# Side-chain swaps in a nanobody designed against an AcrR family regulator

The target was an AcrR family transcriptional regulator from Actinomycetes, and the sequence used may represent one domain of it. The site lay near its N-terminus, on a helical surface where alanines, a leucine and a tyrosine were bordered by charged residues. All structures and changes in binding described here were computed predictions, not experimental observations.

Target sequence: MSEVTTKERITAAATYLLTEHGAAGVSMRKVAAAVGITPMAIYQYFPDREALLNAVADAAFAELVRRWEAADRPVEADARLREMLVDHVDFALAQPRLYDYMFTARRDQARKFPADFEARKSPTFNLVADAVSAGIDQELFRGDQDIWETSLIFAALLHGLIQLHHGDRIGMPEPAFRALCLRLGERMIDELRV

Starting nanobody: EVQLLESGGGEVQPGGSLRLSCAASGFTVGKGLMSWYRQAPGKQREWVSTIDTVGGADYAESVKGRFTISRDNAKNTLYLQMSSLRAEDTAVYYCATFRVSSRGSKVKVSRYWGQGTLVTVKP

Co-folded model of the target and the binder:
């Protein structure tokens, strides 16, 4: 059972096209062409474009979490959050169109605060929430904080900075932008500290 | 082995026209998705146009209405007809395709590029 399924090939082609052209550049016909099946045959695997793009997002989140969980993280939660901030910025700058679709674009299956996050349906958000919880347990962060709202501060800071950068609203070269993200992230982490 | 070879670049005055060609081997032009990209000096490579297996074409907004992608299946060749050329169209133009295959139990996406052909639109 080592063979790759046609559905997996379709999802990989769609991911590539999204990465290269953005979500608007992904069509069922282009994806079918890329994998060597007819435009009609693709509907045997995905009922519509939105179902395909949801599968792309799900696969991308799973891969991102796998990579970030494999990282050798500091035990100290504040250092861990700092590294996670760097990793998020690295991803956003390396794959801006995939990042935008995963975290910014309006999607039917996008997770909604608070219920979906409290139910742990967002694997990337879970990593942040676990680090916040760990910091409270370690007595590095104050215990009077709502873990989910505190994690939303982290997400809001990152997405806000990335959107400003992608929208050409931050007039500095990339190394300076990365340094800005670190400085502002550290200020956010300082607000959590005992 | 997929090989792509662009030709047809050169110097042209603003408002002029050029036709780029991309001869393919190891790949049947009519049976896959094919694209043109370009890279201006000091800038990142950007997508220009794509043609699918049934002749459906898509274009970047910056070239829509001025560029036409096409192919000749008998010659196994992809074309880009460029008209109303502007200084900002100056770039090295690449034809490209990709293939989705398997390697063991993993999906492999392989990208193939030509070496490029230079288009210069004089100021």
């Amino acid at each position: 059972m080592s063979e790759v399924t046609t559905k997996e090939r379709i999802t990989a082609a769609a991911t590539y096209l999204l990465t290269e052209h953005g979500a608007a550049g992904v069509s069922m016909r282009k994806v079918a062409a890329a994998v060597g099946i007819t435009p009609m045959a693709i509907y045997q695997y995905f009922p519509d474009r939105e179902a395909l793009l949801n599968a792309v997002a799900d696969a991308a989140f799973a891969e991102l979490v796998r990579r970030w969980e494999a990282a050798d993280r500091p035990v100290e939660a504040d250092a861990r959050l700092r590294e996670m901030l760097v990793d998020h910025v690295d991803f956003a700058l390396a794959q801006p169109r995939l990042y935008d679709y995963m975290f910014t674009a309006r999607r039917d299956q996008a997770r909604k605060f608070p219920a979906d996050f409290e139910a742990r349906k967002s694997p990337t958000f879970n990593l942040v929430a676990d680090a916040v919880s760990a910091g409270i347990d370690q007595e590095l962060f104050r215990g009077d904080q709502d873990i989910w709202e505190t994690s939303l501060i982290f997400a809001a800071l990152l997405h806000g900075l990335i959107q400003l950068h992608h929208g050409d609203r931050i007039g500095m070269p990339e190394p300076a932008f990365r340094a800005l993200c670190l400085r502002l992230g550290e200020r956010m982490i300082d607000e959590l500290r005992v | 082995e997929v090989q792509l070879l662009e030709s047809g670049g050169g110097e042209v005055q603003p408002g002029g026209s050029l036709r780029l060609s991309c001869a393919a081997s190891g790949f049947t032009v009519g049976k896959g998705l094919m694209s043109w990209y370009r890279q201006a000096p000091g800038k990142q490579r950007e997508w220009v146009s794509t043609i699918d297996t049934v002749g459906g074409a898509d274009y970047a907004e910056s070239v829509k209405g001025r560029f036409t992608i096409s192919r000749d299946n008998a010659k196994n060749t992809l074309y880009l007809q460029m008209s109303s050329l502007r200084a900002e169209d100056t770039a090295v133009y690449y034809c490209a395709t990709f293939r989705v295959s398997s390697r063991g139990s993993k999906v492999k996406v392989s990208r193939y590029w030509g070496q490029g052909t230079l288009v210069t639109v004089k100021p």

Residues were numbered sequentially along each chain, not by an antibody scheme. In the starting model, the binder's CDR1 residue Leu33 and CDR3 residue Phe98 both rested against target Leu17, while CDR3 valines 100, 107 and 109 lay along the target's first helix. Binder Asp58 and Arg111 formed salt bridges with target Lys30 and Glu20, respectively. From the binder's framework, Tyr37 hydrogen-bonded to target Glu20 and His21, and Trp47 leaned on His21. Each mutant was compared with the parent sequence, meaning the best design at that point.

1. The CDR3 mutant p.Ser105Trp was expected to be a weaker binder. Serine had sat against target Ser2 in the N-terminal loop, whereas the mutant could not be placed reliably. A bulky indole may have been hard to accommodate beside this small polar residue.

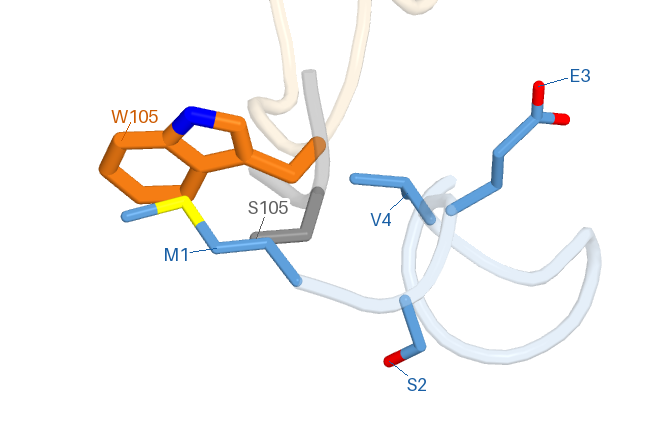
The p.Ser105Trp swap beside target Met1 to Val4, with the old side chain in gray, the new one in orange and target residues in blue. Only one of the repeated predictions is pictured each time, with dashes for its possible hydrogen bonds; only those that persist from model to model count as bonds in the text.

2. With p.Phe98Tyr, the nanobody was far less likely to bind, by the model. Phenylalanine had contacted target Tyr16, Leu17 and Ala34, and no dependable complex emerged with tyrosine. The only addition was a hydroxyl, suggesting that this nonpolar patch lacked either room or a hydrogen-bond partner for it.

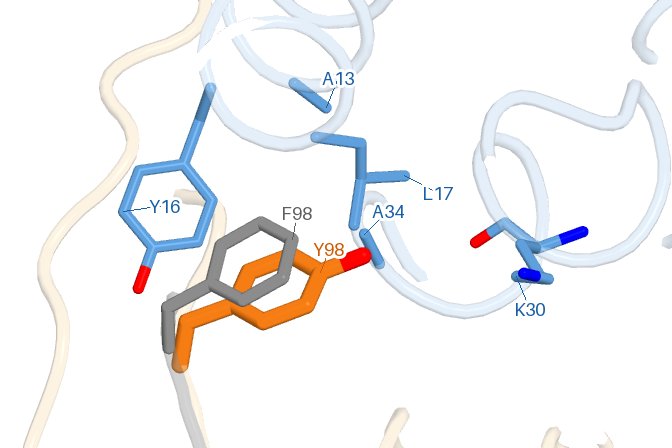
The p.Phe98Tyr swap, overlaid on the parent pose, near target Tyr16, Leu17 and Ala34.

3. The combination p.Gly32Pro/p.Leu33Phe/p.Thr53Val, spanning CDR1 and CDR2, was expected to bind much more weakly. Binder Gly32 had made no consistent contact, Leu33 had fitted against target Leu17, Lys30 and Ala33, and Thr53 had met Ala33. The mutant's placement was uncertain. Proline could have distorted the loop, or phenylalanine crowded the helix, but the swaps could not be judged separately.

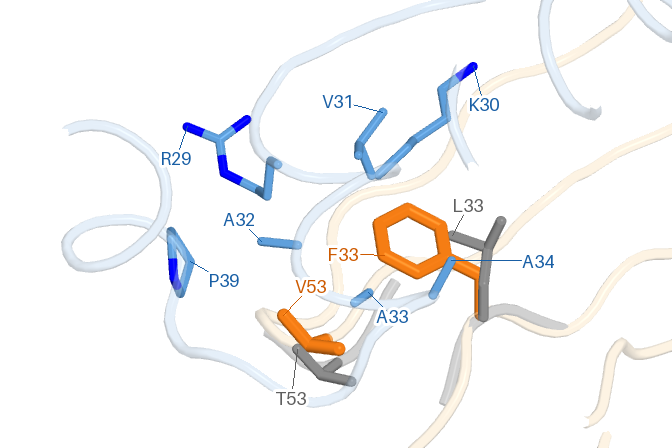
The p.Leu33Phe/p.Thr53Val swaps, overlaid on the parent pose, beside target Arg29 to Ala34 and Pro39.

4. By the model, p.Phe98Arg made binding far less likely. The ring's contacts with target Tyr16, Leu17 and Ala34 gave way to no well-defined arrangement. Burying a charged guanidinium group in this uncharged patch was probably costly.

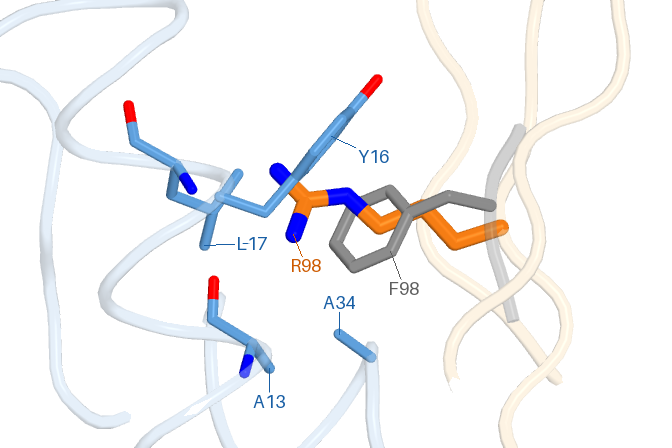
The p.Phe98Arg swap on the parent pose, with target Ala13, Tyr16, Leu17 and Ala34.

5. For p.Val107Lys in CDR3, a much weaker binder was expected. Valine had nestled among target Val4, Glu8 and Ala12. Although lysine might in principle have paired with Glu8, the model found no convincing complex, which suggested that compact nonpolar packing mattered more here.

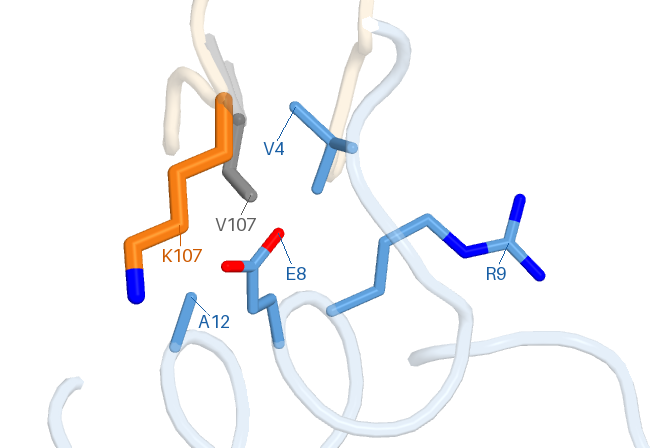
The p.Val107Lys swap among target Val4, Glu8, Arg9 and Ala12.

6. The CDR3 mutant p.Val100Ile/p.Ser105Val/p.Arg111Ile was less likely to bind, by the model. In the parent sequence, Val100 had contacted target Arg9 and Ala13, Ser105 had met Ser2, and Arg111 had lain against Tyr16 while pairing with Glu20. The new contacts were unresolved. Isoleucine could not have kept that salt bridge, a plausible cost, though the other swaps may have contributed.

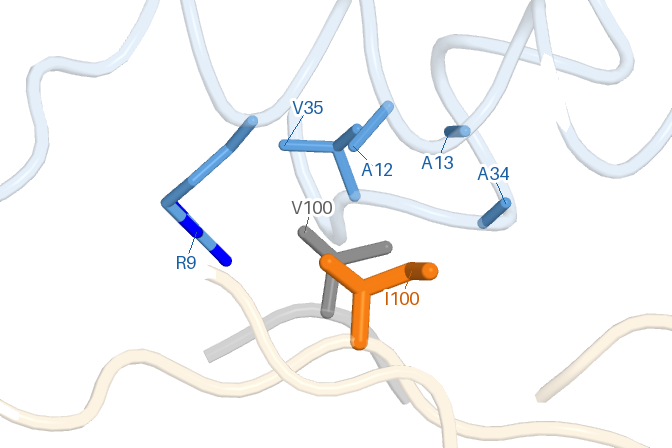
The p.Val100Ile swap with target Arg9, Ala12, Ala13, Ala34 and Val35.

7. After p.Gly104His, predicted binding was essentially unchanged, and the parent sequence was retained. This CDR3 glycine had only grazed target Ser2, Glu3 and Val4, and histidine merely brushed Met1. The position seemed too peripheral for the added ring to matter.

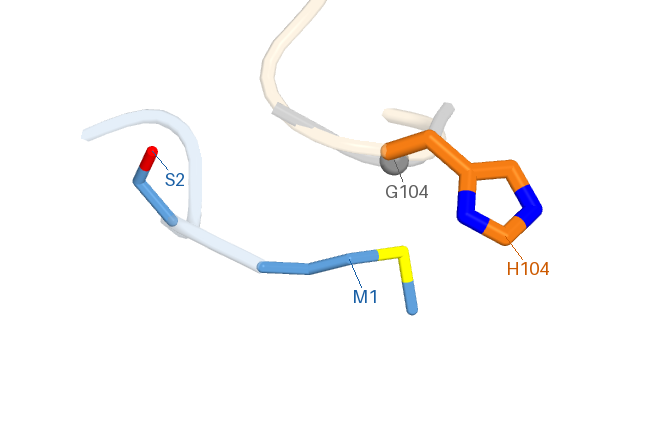
The p.Gly104His swap near target Met1 and Ser2.

8. Introducing p.Leu33Asp/p.Val100Glu/p.Arg111Leu was expected to give a weaker binder. Carboxylates replaced the nonpolar side chains facing target Leu17 and Ala13, and target Glu20 lost its salt-bridge partner. No trustworthy pose resulted. Any of these changes could have been responsible, and the nearness of target Arg9 to the new glutamate evidently did not compensate.

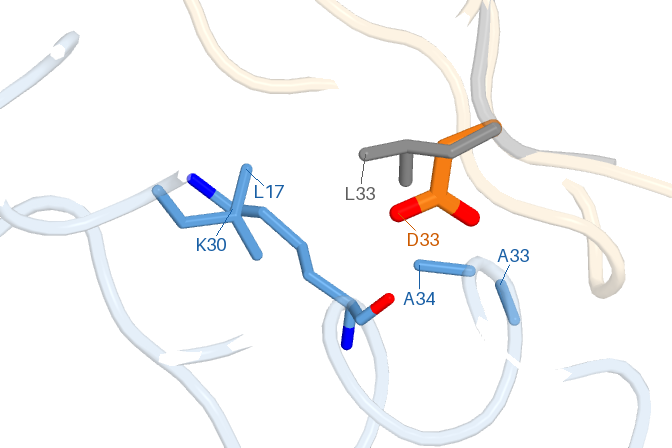
The p.Leu33Asp swap, superposed on the parent pose, with target Leu17, Lys30, Ala33 and Ala34.

9. The CDR2 swap p.Thr53Phe lowered the modelled likelihood of binding. Threonine had rested on target Ala33, but the mutant had no clear docking position. Phenylalanine offered more nonpolar surface, yet may have been too large so close to the helix.

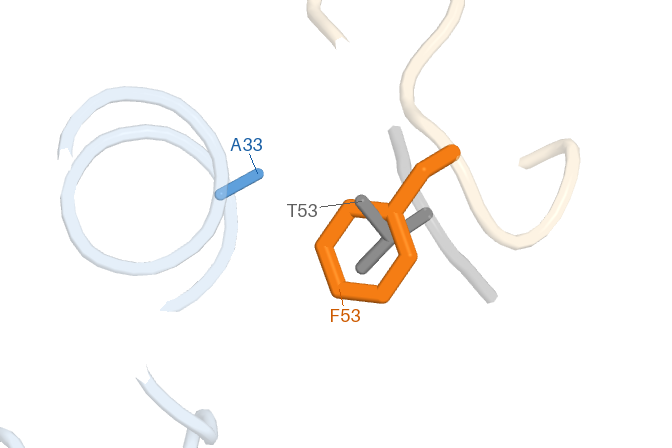
The p.Thr53Phe swap beside target Ala33.

10. A nanobody carrying p.Leu33Arg was expected to be a far weaker binder. Leucine had spanned target Leu17, Lys30 and Ala33, while arginine yielded no reliable structure of the complex. It probably disrupted nonpolar packing and brought a positive charge close to that of Lys30.

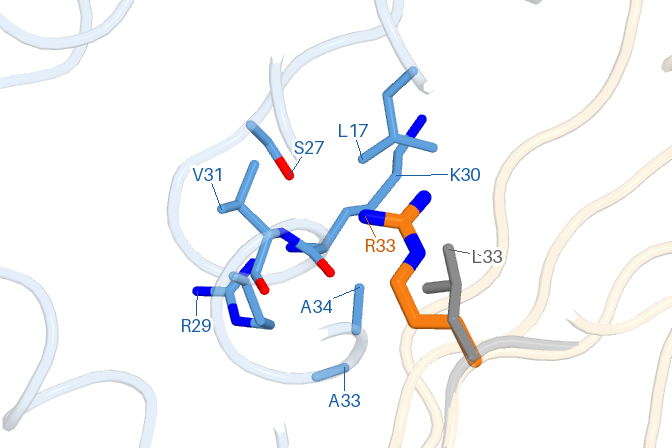
The p.Leu33Arg swap on the parent pose, near target Leu17, Arg29, Lys30 and Ala33.

11. With p.Phe98Lys, binding was much less likely, by the model. No credible pose replaced the packing against target Tyr16, Leu17 and Ala34. Together with the tyrosine and arginine mutants, this suggested that the patch tolerated polar side-chain tips poorly.

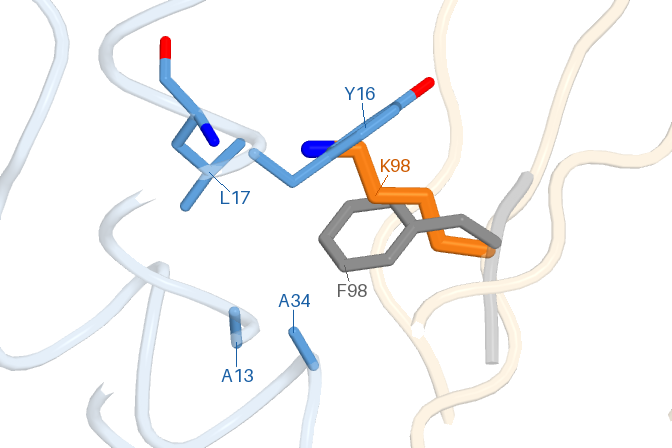
The p.Phe98Lys swap, overlaid on the parent pose, with target Ala13, Tyr16, Leu17 and Ala34.

12. The CDR2 mutant p.Asp52Thr was expected to bind far more weakly. Aspartate had made only glancing contact with target Arg29, and the mutant could not be positioned with confidence. So slight a contact did not explain the size of the loss, although the negative charge may have helped attract target Arg29 and Lys30.

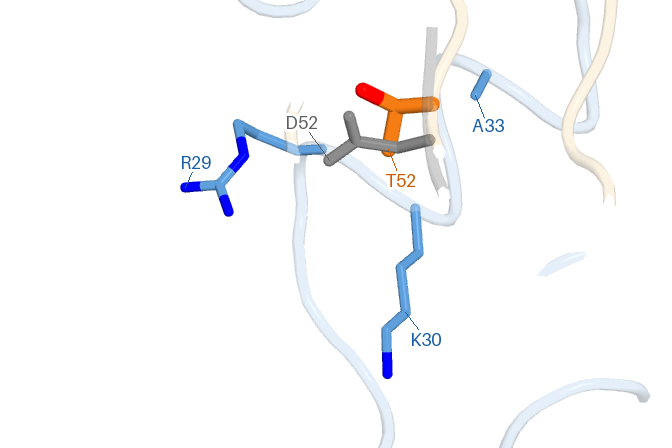
The p.Asp52Thr swap near target Arg29, Lys30 and Ala33.

13. The CDR1 mutant p.Lys31Asn was expected to be a stronger binder and became the parent sequence. Neither lysine nor asparagine touched the target consistently, so direct contacts offered no explanation. An effect on loop shape or overall charge was possible.

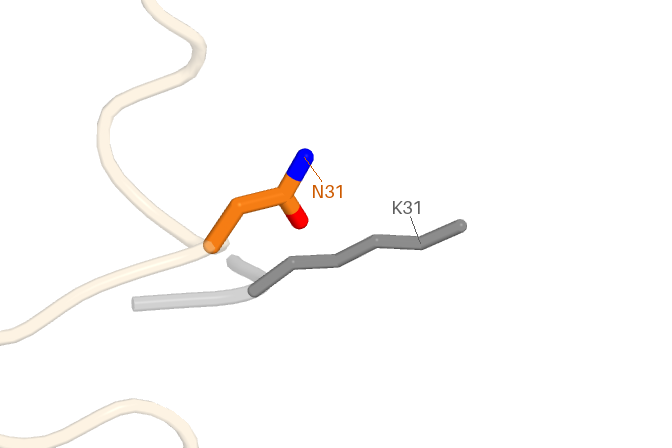
The p.Lys31Asn swap, with no target residue near enough to be drawn.

14. Adding p.Phe98Leu made the nanobody more likely to bind, by the model, and the swap was carried forward with Asn31. Phenylalanine had contacted target Ala13, Tyr16, Leu17 and Ala34 in this parent sequence, and leucine kept all but Ala13. Elsewhere, binder Tyr37 regained a hydrogen bond to target Glu20, and binder Val54 came against target Pro39. A smaller side chain that remained nonpolar may have let the surrounding interface settle more closely.

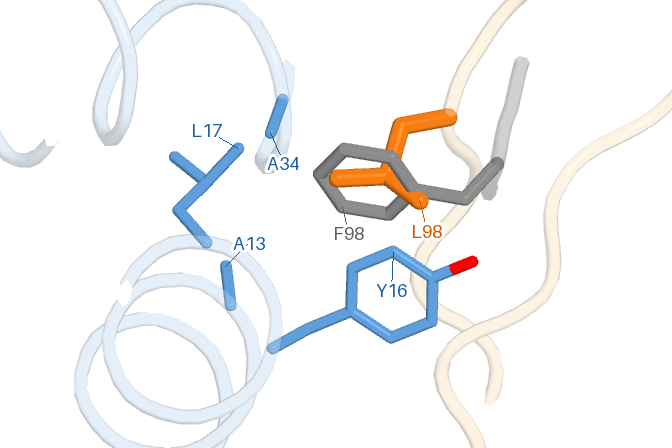
The p.Phe98Leu swap among target Ala13, Tyr16, Leu17 and Ala34.

15. For p.Asp52Ser/p.Asp58Leu/p.Ser105Tyr, the expectation was a much weaker binder. In the parent sequence, Asp52 by now formed a salt bridge with target Arg29, alongside that between binder Asp58 and target Lys30. The mutant docked differently: Ser52 had no lasting contact, Leu58 lay against target Glu8 and Arg9, and position 105 moved from skimming target Ser2 and Val4 to skimming Lys30. Losing both CDR2 charges plausibly removed an anchor for the orientation, though the tyrosine's part could not be separated.

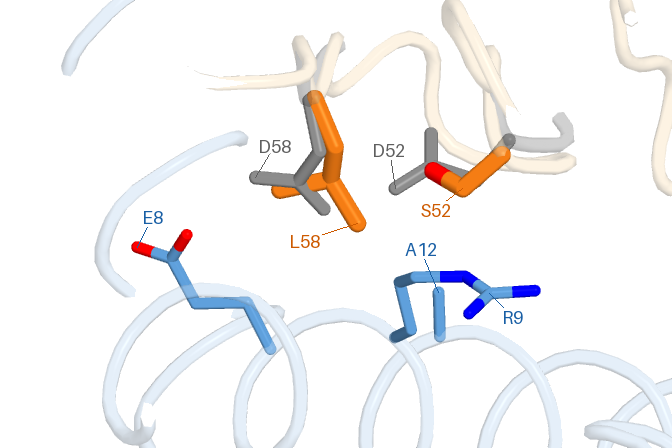
The p.Asp52Ser/p.Asp58Leu swaps, with the parent binder overlaid on the mutant's pose, near target Glu8, Arg9 and Ala12.

16. The combination p.Gly32Ala/p.Thr53Ser/p.Lys106Thr, one swap in each CDR, was expected to bind more strongly and became the parent sequence. Binder positions 32 and 106 kept their faint contacts with target Ala33 and Val4, respectively. Position 53 went from resting on target Ala33 to lightly touching Ala33 and Pro39. These marginal contacts did not account for the gain, and no single swap could be credited.

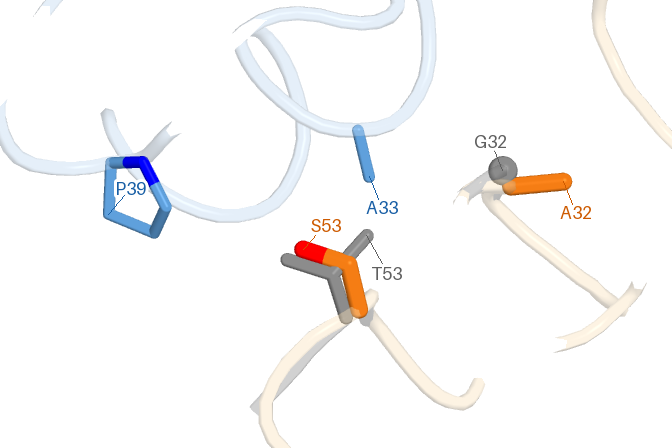
The p.Gly32Ala/p.Thr53Ser swaps beside target Ala33 and Pro39.

17. The model rated p.Leu33Asn far less likely to bind. Leucine had been seated against target Leu17, Lys30, Ala33 and Ala34, and the mutant's pose was indeterminate. Asparagine is uncharged and similar in size to leucine, so its polarity was the probable cause.

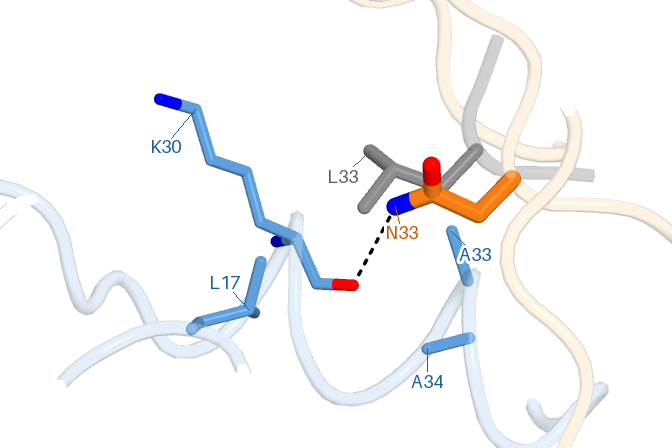
The p.Leu33Asn swap with target Leu17, Lys30, Ala33 and Ala34.

18. The CDR3 mutant p.Ser101Phe was about as likely to bind as the parent sequence, by the model, and was not kept. Serine had scarcely reached target Arg9, and phenylalanine found no regular partner, so the ring presumably lay outside the interface.

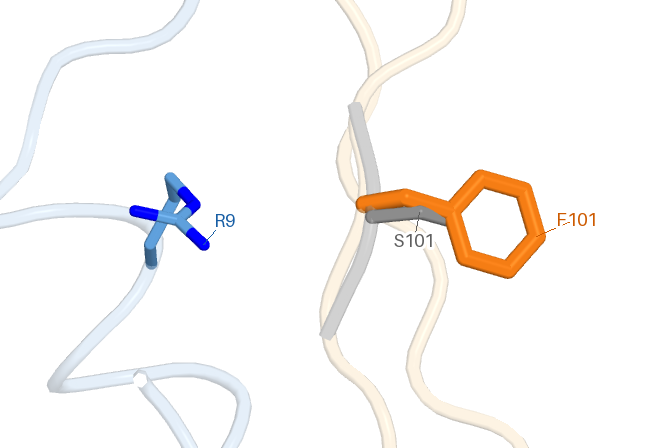
The p.Ser101Phe swap near target Arg9.

The best design overall was mutant 16, which differed from the start by p.Lys31Asn/p.Gly32Ala/p.Thr53Ser/p.Phe98Leu/p.Lys106Thr. It was expected to be a far stronger binder than the starting nanobody, although its interface was predicted with only moderate confidence.

Final nanobody: EVQLLESGGGEVQPGGSLRLSCAASGFTVGNALMSWYRQAPGKQREWVSTIDSVGGADYAESVKGRFTISRDNAKNTLYLQMSSLRAEDTAVYYCATLRVSSRGSTVKVSRYWGQGTLVTVKP

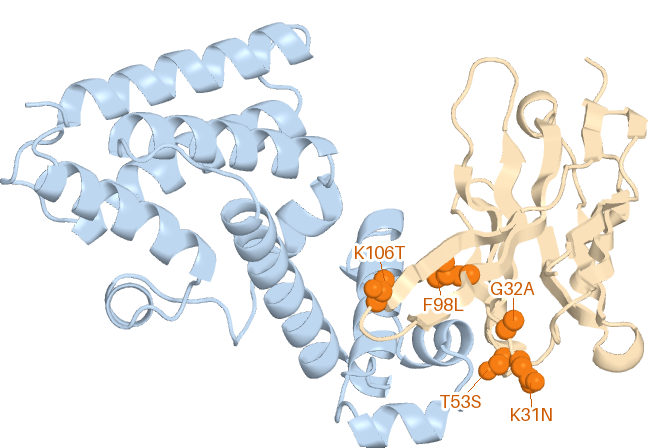
The whole final complex, with the target in pale blue, the binder in pale orange and side chains that differ from the start as orange spheres.

Taken together, the predictions favored a nonpolar centre of moderate bulk, with binder Leu33 and Leu98 covering target Leu17, Ala34 and their neighbours. Leucine was preferred to phenylalanine at position 98, and no mutant altered at position 33 matched its parent sequence. Binder Val100, Val107 and Val109 extended this surface over target Val4, Ala12, Ala13 and Tyr16, with the Val100 backbone hydrogen-bonding to target Arg9. Of these valines, only Val107 was tested alone.

Around that centre, the favored design kept complementary polar groups: binder Asp52 and Asp58 opposite target Arg29 and Lys30, and binder Arg111 and Tyr37 engaging target Glu20. The evidence for Asp58 and Arg111 came from combined swaps, and Tyr37 was never varied. The predictions argued against polar or charged side chains at binder positions 33 and 98, lysine at 107, large aromatic rings at 53 and 105, and removal of the CDR2 acids. Rings at 101 and 104 brought no predicted benefit, whereas the peripheral swaps that were retained all left small or medium-sized, uncharged side chains.